# Antibody Fv design against Curionopolis virus PAG1

Target, the PAG1 protein of Curionopolis virus: MKSLGDWLFQYSLDRSLFVTRMFESEEEFLDFYVDLYIACKSVNESIHVTVTRSLIDPFHVIFRIWQT

Starting Fv, numbered sequentially along each chain: VH: EVKLQQSGAELARPGTSVKLSCKASGYTFTFSYSQWIKQRPGQGLEWIGAVDIDDGSSRFSQKFKGKATLTADKSSSTAYMQLSSLSSEDSAVYFCARTVFEDEDGEFDDTLYWGQGTSVTVSA VL: DIVMTQSQKFMSTSIGDRVSITCKASQNILDYLAWYQQKPGQSPKLLIYSADTRHTGVPDRFIGSESGTDFTLTISNMQSEDLADYFCQQSYSGTAAFGAGTKLELK

This is the structural model for those sequences.
């Protein structure tokens, strides 16, 4: 599994990135999401994170990293 | 339309392993994952675990850690479940359920599909 | 671990009746609750997710509701095709658990 830094580096090349991640708990999801959000904003305030959680299994999550 | 096809019935001896498959067809390349569910005759449903078809990551209920291994082949859209160290308690029907995400301009909706079930019989 | 309790294993009902099947979670699971229907020899069918949202194609006589950790599947105007087993499932924890099921039978 690629690190958060690897995702942000790939984003810097492509300017839009979709990734999936499976979590084992709400706490794990929230900790990761907060870390991702902070990391994205530290690179550029115009970078946004959109989260889609599966309605059937909310621990299967799609993140979209994009910029206005 | 999406179709899920599970592999055929298995007869096995105690102490051996079996590998079940669940192939999806009829959707374009989107994100998907499979869940696996056990049902013994006349019994309720037990959640085994889930596997992401795209990256192969998996998650298990505690009861099935060490019993079940979940893998995926992205190119064929096939999920696999291997059951190890079989005993009579593993005799059951095993269902594969696939959730497929439909992309709508970066926002996804998901739809759940079911396979027909695979019967595993472990005989002494 | 989160335990989902369906206290009634069997329920007797009549065509046209309003029937309610209950499921209790051992802790708060928000609205992360699904209802499934299963008929003999068939795969389960998703009826309700997010506690009260009907899955595509599910008749509006199937109504999901919640109060705290108590969840209810109500079938208004019960039909013969609704005779089946019904299971609740929590998805609040990553190890998703089913209730033991409730079998709906004719009186």
């Amino acid at each position: 599994m690629k690190s958060l830094g690897d995702w942000l580096f790939q984003y810097s090349l492509d300017r839009s990135l979709f990734v999936t991640r499976m979590f084992e708990s709400e706490e794990e999801f929230l900790d990761f999401y907060v870390d991702l959000y902070i990391a994205c904003k530290s690179v550029n305030e115009s970078i946004h994170v959109t989260v889609t959680r599966s309605l059937i299994d909310p621990f299967h999550v799609i993140f979209r990293i994009w910029q206005t | 339309e999406v179709k899920l096809q599970q592999s055929g019935a298995e007869l096995a001896r105690p102490g051996t392993s079996v590998k079940l498959s669940c192939k999806a067809s009829g959707y374009t390349f989107t994100f998907s994952y499979s869940q696996w569910i056990k049902q013994r005759p006349g019994q309720g449903l037990e959640w085994i675990g889930a596997v992401d078809i795209d990256d192969g990551s998996s998650r298990f209920s505690q009861k099935f850690k060490g019993k079940a291994t979940l893998t995926a082949d992205k190119s064929s859209s096939t999920a696999y479940m291997q059951l190890s160290s079989l005993s009579s308690e593993d005799s059951a029907v095993y269902f594969c359920a696939r959730t497929v995400f439909e992309d709508e301009d970066g926002e996804f909706d998901d739809t759940l599909y079911w396979g027909q079930g695979t019967s595993v019989t472990v005989s002494a | 671990d989160i335990v989902m309790t369906q206290s009634q294993k069997f329920m007797s009902t009549s065509i046209g009746d309003r029937v309610s099947i209950t499921c209790k979670a051992s802790q708060n699971i928000l609205d992360y609750l699904a209802w499934y229907q299963q008929k003999p020899g068939q795969s389960p069918k998703l009826l309700i997710y997010s506690a009260d949202t009907r899955h595509t194609g599910v008749p509006d006589r199937f109504i999901g509701s919640e109060s705290g950790t108590d969840f209810t599947l109500t079938i208004s105007n019960m039909q013969s095709e609704d005779l089946a087993d019904y299971f609740c499932q929590q998805s609040y924890s990553g190890t998703a658990a089913f209730g033991a099921g409730t079998k709906l039978e004719l009186k």

None of these antibodies was made or assayed, so all structures and binding effects are predictions.

## The heavy-chain loops

Heavy-chain L112M: a better binder, as predicted. This CDR-H3 position lay against target I56 before and after, while heavy-chain Y33 gained contact with target M22 and light-chain Y49 with target I56. Flexible methionine may have let the interface settle more closely. The mutant became the running best.

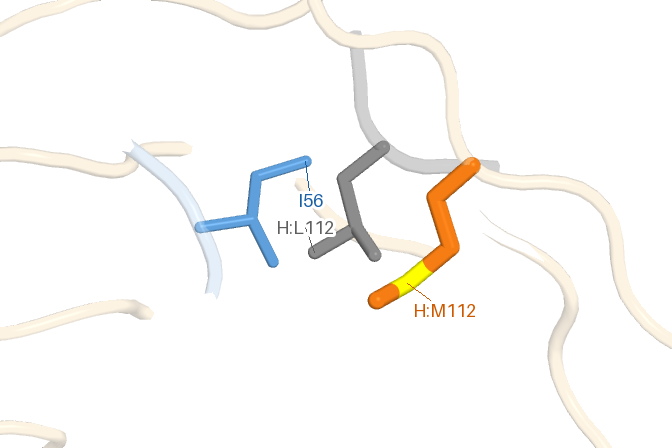
Heavy-chain L112M beside target I56, with the old side chain gray, the new one orange and target residues blue. Dashes in these pictures mark polar contacts in a single prediction; a bond that most other predictions lack is treated as absent in the text.

Taken alone, heavy-chain R59V was expected to bind far less tightly than the running best. The CDR-H2 arginine had formed a salt bridge with target D57 and rested on M22, E24 and F59. Valine offered neither its charge nor its reach, which may be why no reliable complex emerged.

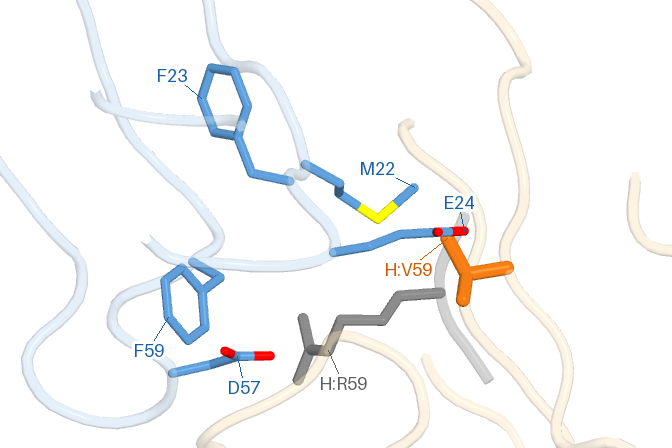
Heavy-chain R59V with target M22, E24, D57 and F59.

The heavy-chain F31W/A50Y/F101Y mutant, modelled with the target, was seemingly a much weaker binder, with no dependable placement. F31 (CDR-H1) had touched target F18, T20 and I62, A50 (CDR-H2) target M22, and F101 (CDR-H3) target S54, H60 and I62. Every mutation added bulk against the target's strands, so crowding was plausible, but none could be blamed individually.

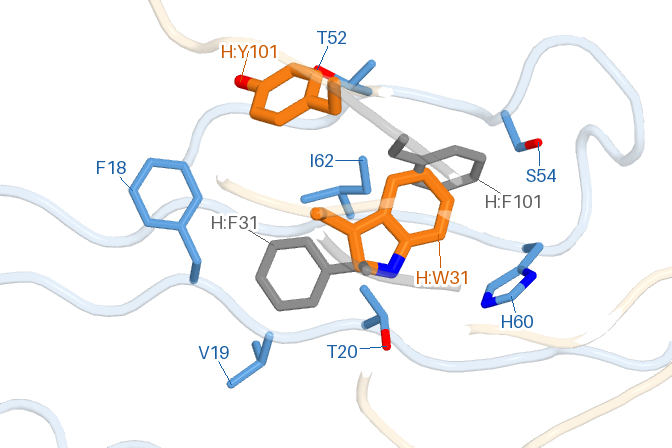
Heavy-chain F31W and F101Y with target F18, T20, S54, H60 and I62.

## The light chain and CDR-H1

Light-chain Y49I, compared with the running best, produced about equivalent predicted binding and was not kept. The framework tyrosine had covered target L55 and I56, whereas isoleucine reached only L55. An aromatic ring seemed dispensable here.

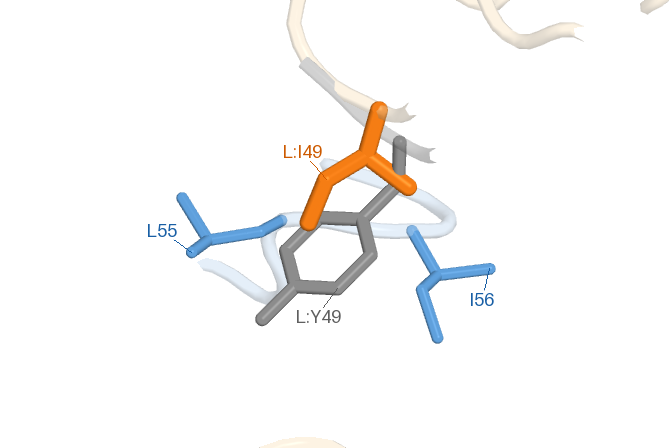
Light-chain Y49I beside target L55 and I56.

Heavy-chain F31H with light-chain S50L/S91A: a far worse binder in the prediction. Histidine retained phenylalanine's partners, target F18, T20 and I62. In the light chain, L50 (CDR-L2) leaned on target L55, which serine had only grazed, and position 91 (CDR-L3) stayed marginal. Heavy-chain D103 gained contact with target F18, but heavy-chain Y33 lost its hydrogen bond to the target D57 backbone. That loss, or polar histidine on a greasy patch, could have contributed.

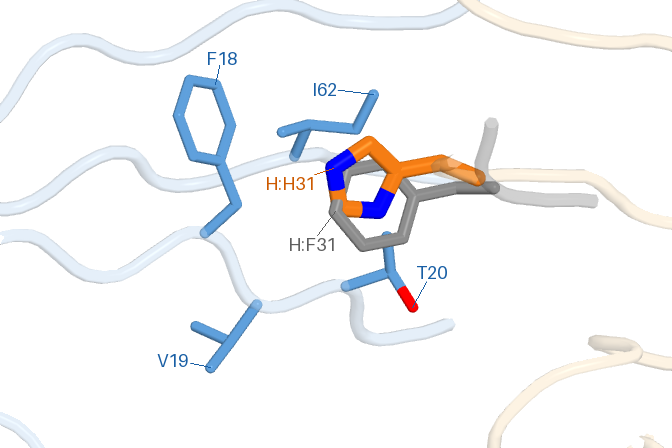
Heavy-chain F31H with target F18, T20 and I62.

Heavy-chain S32Y/Y33G with light-chain Y49I was expected to bind far less tightly than the running best, and gave no trustworthy structure. In CDR-H1, S32 had only brushed target H60, but Y33 had contacted target M22, S54, D57 and H60, hydrogen-bonding to S54 and the D57 backbone. Since Y49I alone had been tolerated, suspicion fell on the heavy-chain pair, especially glycine's removal of that well-connected ring.

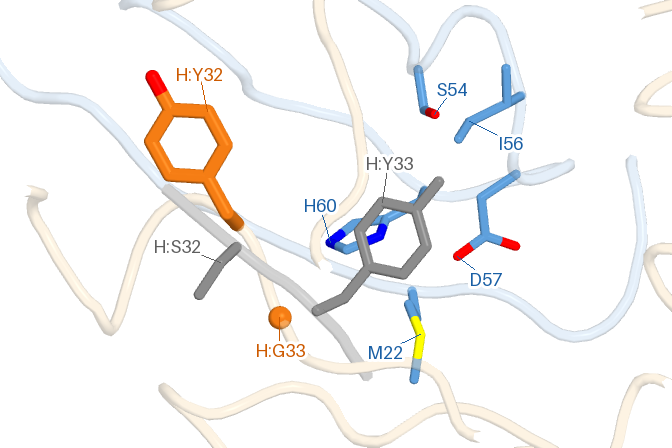
Heavy-chain Y33G and S32Y with target M22, S54, D57 and H60.

The mutant combining heavy-chain V51I with light-chain S91Y/S93V was seemingly much weaker when modelled, and could not be placed with confidence. V51 (CDR-H2) had skimmed target M22, while the CDR-L3 serines had just reached the target's I56–F59 loop. Larger side chains may not have fitted, though such faint contacts did not explain the result.

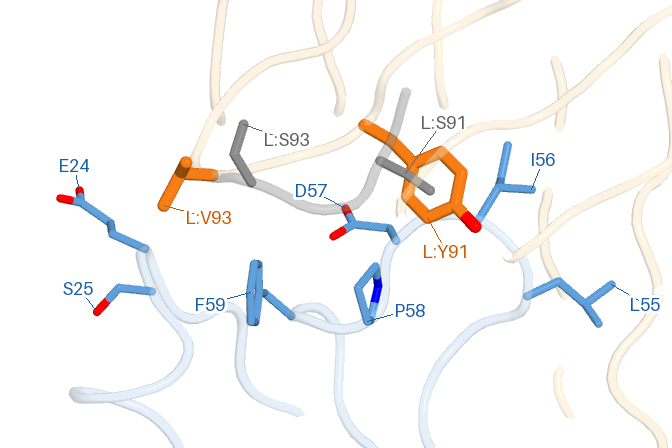
Light-chain S91Y and S93V with target I56, D57, P58 and F59.

## CDR-H3 and CDR-H2

Heavy-chain T30I/F108L/D110E produced tighter predicted binding than the running best and replaced it. Position 30 (CDR-H1) made no consistent target contact either way. In CDR-H3, L108 kept phenylalanine's contact with target I62 but not T52. E110 preserved aspartate's hydrogen bonds to target S54 and the L55 and I56 backbone, and extended its packing from I56 to S54 and L55. This mutant alone could not apportion the credit.

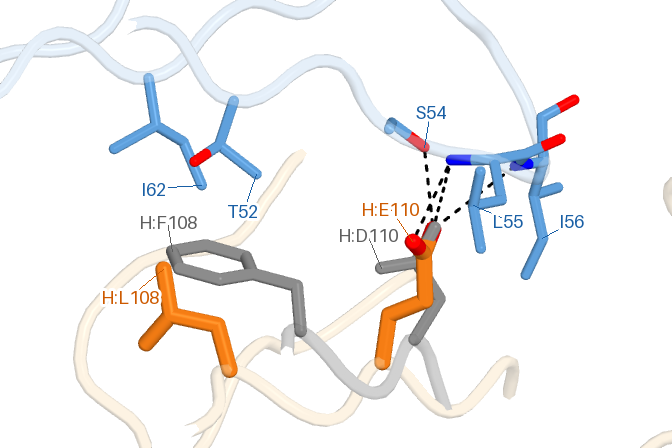
Heavy-chain D110E and F108L with target T52, S54, L55, I56 and I62.

Heavy-chain D55W: essentially no change in predicted binding, so it was left out. The CDR-H2 aspartate had hardly reached target M1, T20 and R21, whereas tryptophan lay against target K2, W7, V19 and T20. Heavy-chain K65 also gained a salt bridge with target E24. However, heavy-chain R59 let go of target M22 and light-chain Y32 of target P58, perhaps cancelling those gains.

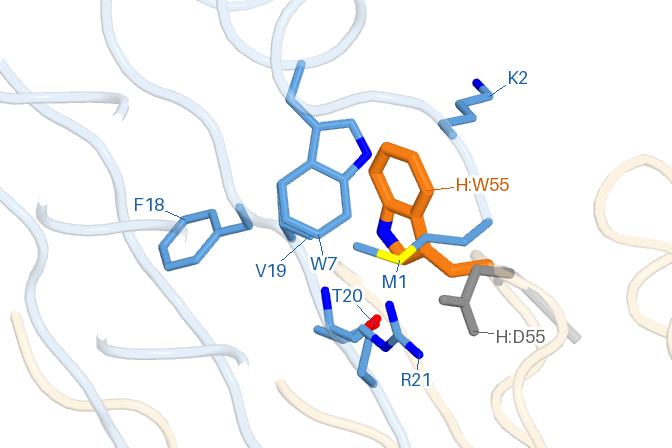
Heavy-chain D55W with target K2, W7, V19 and T20.

On its own, the heavy-chain reversion E110D was predicted to bind far less tightly than the running best. Aspartate kept the hydrogen bonds and the contact with target L55 and I56, losing only the packing against S54. So small a difference hardly explained the drop, but glutamate's extra methylene appeared important in this background, possibly allowing less strained bonding.

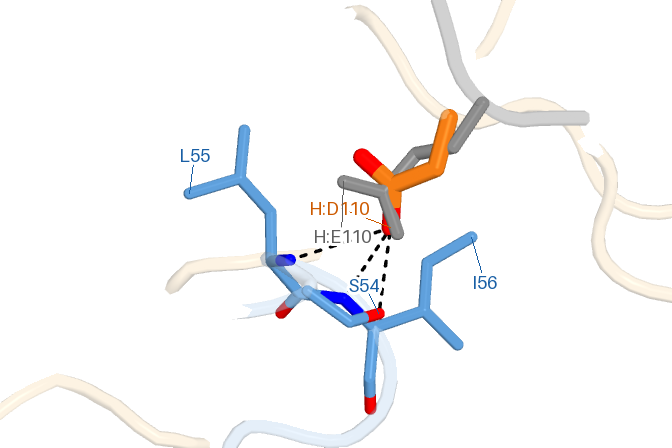
Heavy-chain E110D with target S54, L55 and I56.

Heavy-chain R59M/T99I with light-chain Y49N, once modelled, was seemingly a much weaker binder and yielded no convincing complex. Methionine could not reproduce R59's salt bridge to target D57. T99 (CDR-H3) had only grazed target I56, and asparagine put a small polar group where Y49 had covered target L55 and I56. The lost charge was a likely but unisolated cause.

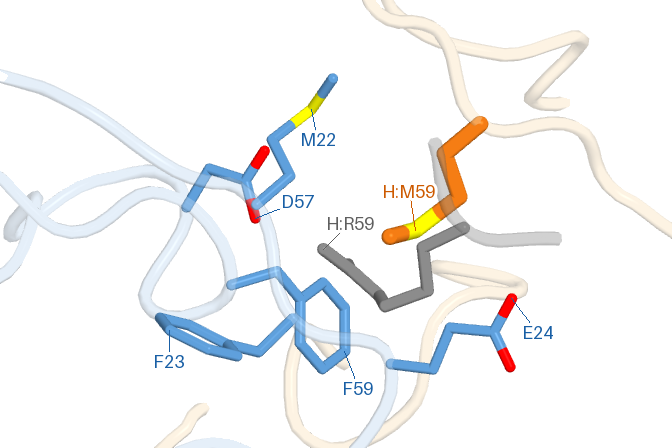
Heavy-chain R59M with target M22, E24, D57 and F59.

Heavy-chain R59W produced far looser predicted binding than the running best, again without a reliable structure. Tryptophan offered ample surface for target M22 and F59 but no charge for D57. Small, flexible and aromatic replacements had all fared badly, suggesting that the salt bridge mattered.

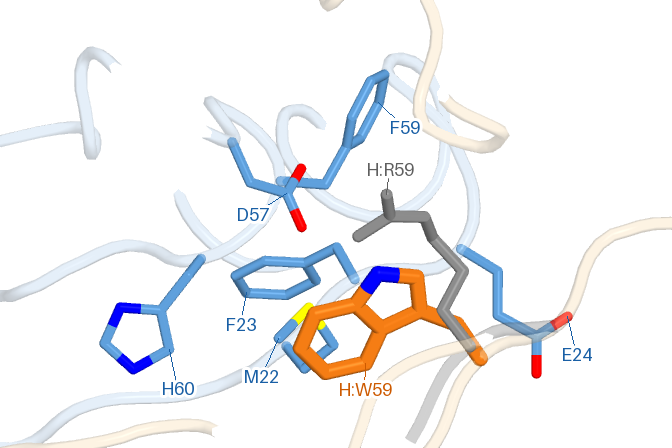
Heavy-chain R59W, laid onto the earlier design's pose, with target M22, E24, D57 and F59.

## Around target H60, D57 and M22

Heavy-chain F101Y: a better binder by prediction, and the new running best. Tyrosine kept phenylalanine's contacts with target S54 and I62, and both touched and hydrogen-bonded to target H60. Its hydroxyl probably outweighed the contacts lost by heavy-chain L108 with target I62 and heavy-chain E110 with target I56. In hindsight, F31W or A50Y had more likely spoiled the earlier triple mutant, although the background differed.

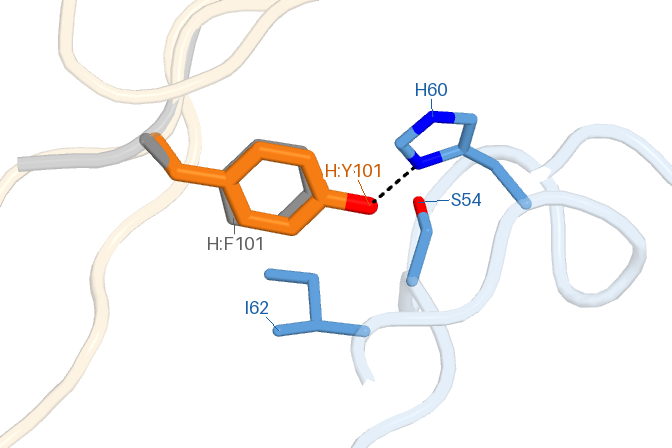
Heavy-chain F101Y with target S54, H60 and I62.

By itself, light-chain A96L was expected to bind less tightly than the running best. The CDR-L3 alanine had made no lasting contact, while leucine pressed on target D57. Heavy-chain L108 and E110 recovered their lost contacts, and light-chain S91 met target P58. However, heavy-chain D52 lost packing on target T20 and a hydrogen bond to the R21 backbone, and heavy-chain S57 stopped packing against target M22. The added bulk may have levered CDR-H2 away.

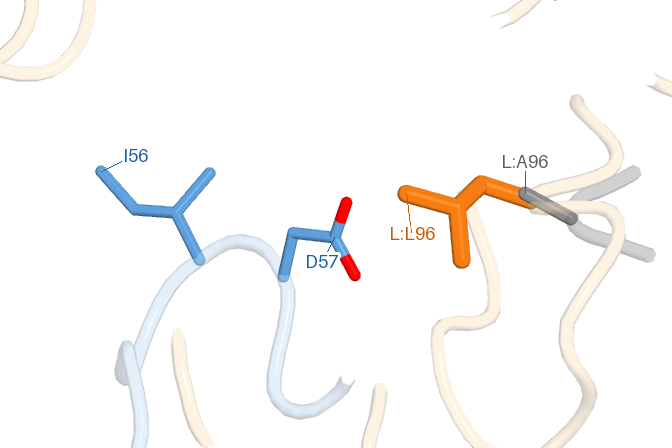
Light-chain A96L beside target I56 and D57.

The modelled heavy-chain S58T mutant was seemingly little different as a binder and was not adopted. Both side chains at this CDR-H2 position only skirted target M22 and E24, presumably leaving the extra methyl little to do.

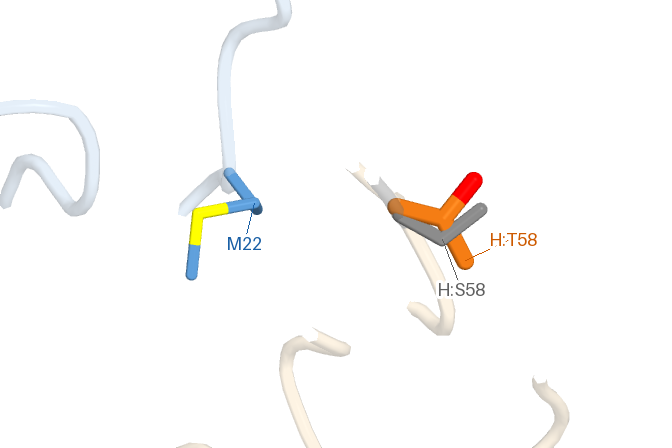
Heavy-chain S58T near target M22, with the old binder laid onto the new pose.

## The complete interface

The best design carried heavy-chain T30I/F101Y/F108L/D110E/L112M. It had a confidently modelled interface and was predicted to bind far better than the starting Fv.

Final sequence: VH: EVKLQQSGAELARPGTSVKLSCKASGYTFIFSYSQWIKQRPGQGLEWIGAVDIDDGSSRFSQKFKGKATLTADKSSSTAYMQLSSLSSEDSAVYFCARTVYEDEDGELDETMYWGQGTSVTVSA VL: DIVMTQSQKFMSTSIGDRVSITCKASQNILDYLAWYQQKPGQSPKLLIYSADTRHTGVPDRFIGSESGTDFTLTISNMQSEDLADYFCQQSYSGTAAFGAGTKLELK

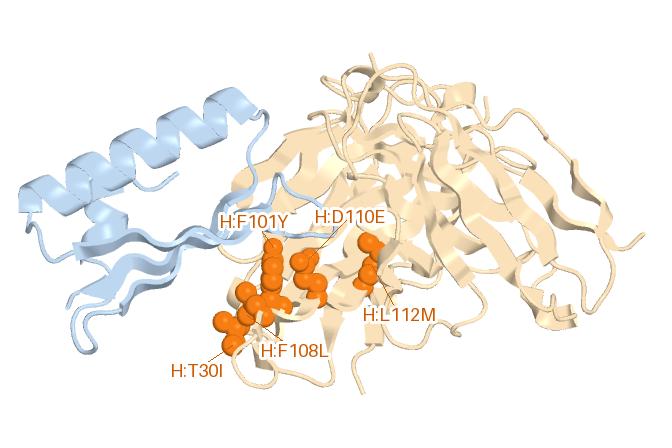
The whole final complex, with the target pale blue, the binder pale orange and side chains differing from the start as orange spheres.

The predictions favored a heavy-chain-led grip on the target's strands and its L55–F59 loop. Target D57 called for arginine at heavy-chain 59. Around target S54 and H60, the preferred design used tyrosines at heavy-chain 33 and 101, combining ring packing with hydrogen bonds, plus glutamate at 110 to engage S54 and the adjoining backbone. Methionine at heavy-chain 112 suited target I56. Heavy-chain F31 covered target F18, T20 and I62, and heavy-chain D52 hydrogen-bonded to target T20 and H60, though neither was varied alone.

The predictions argued against uncharged replacements for heavy-chain R59, shortening heavy-chain E110, and leucine at light-chain 96. Combinations that removed heavy-chain Y33 or enlarged several interface residues also fared poorly, and extra contact at the rim did not by itself improve predicted binding.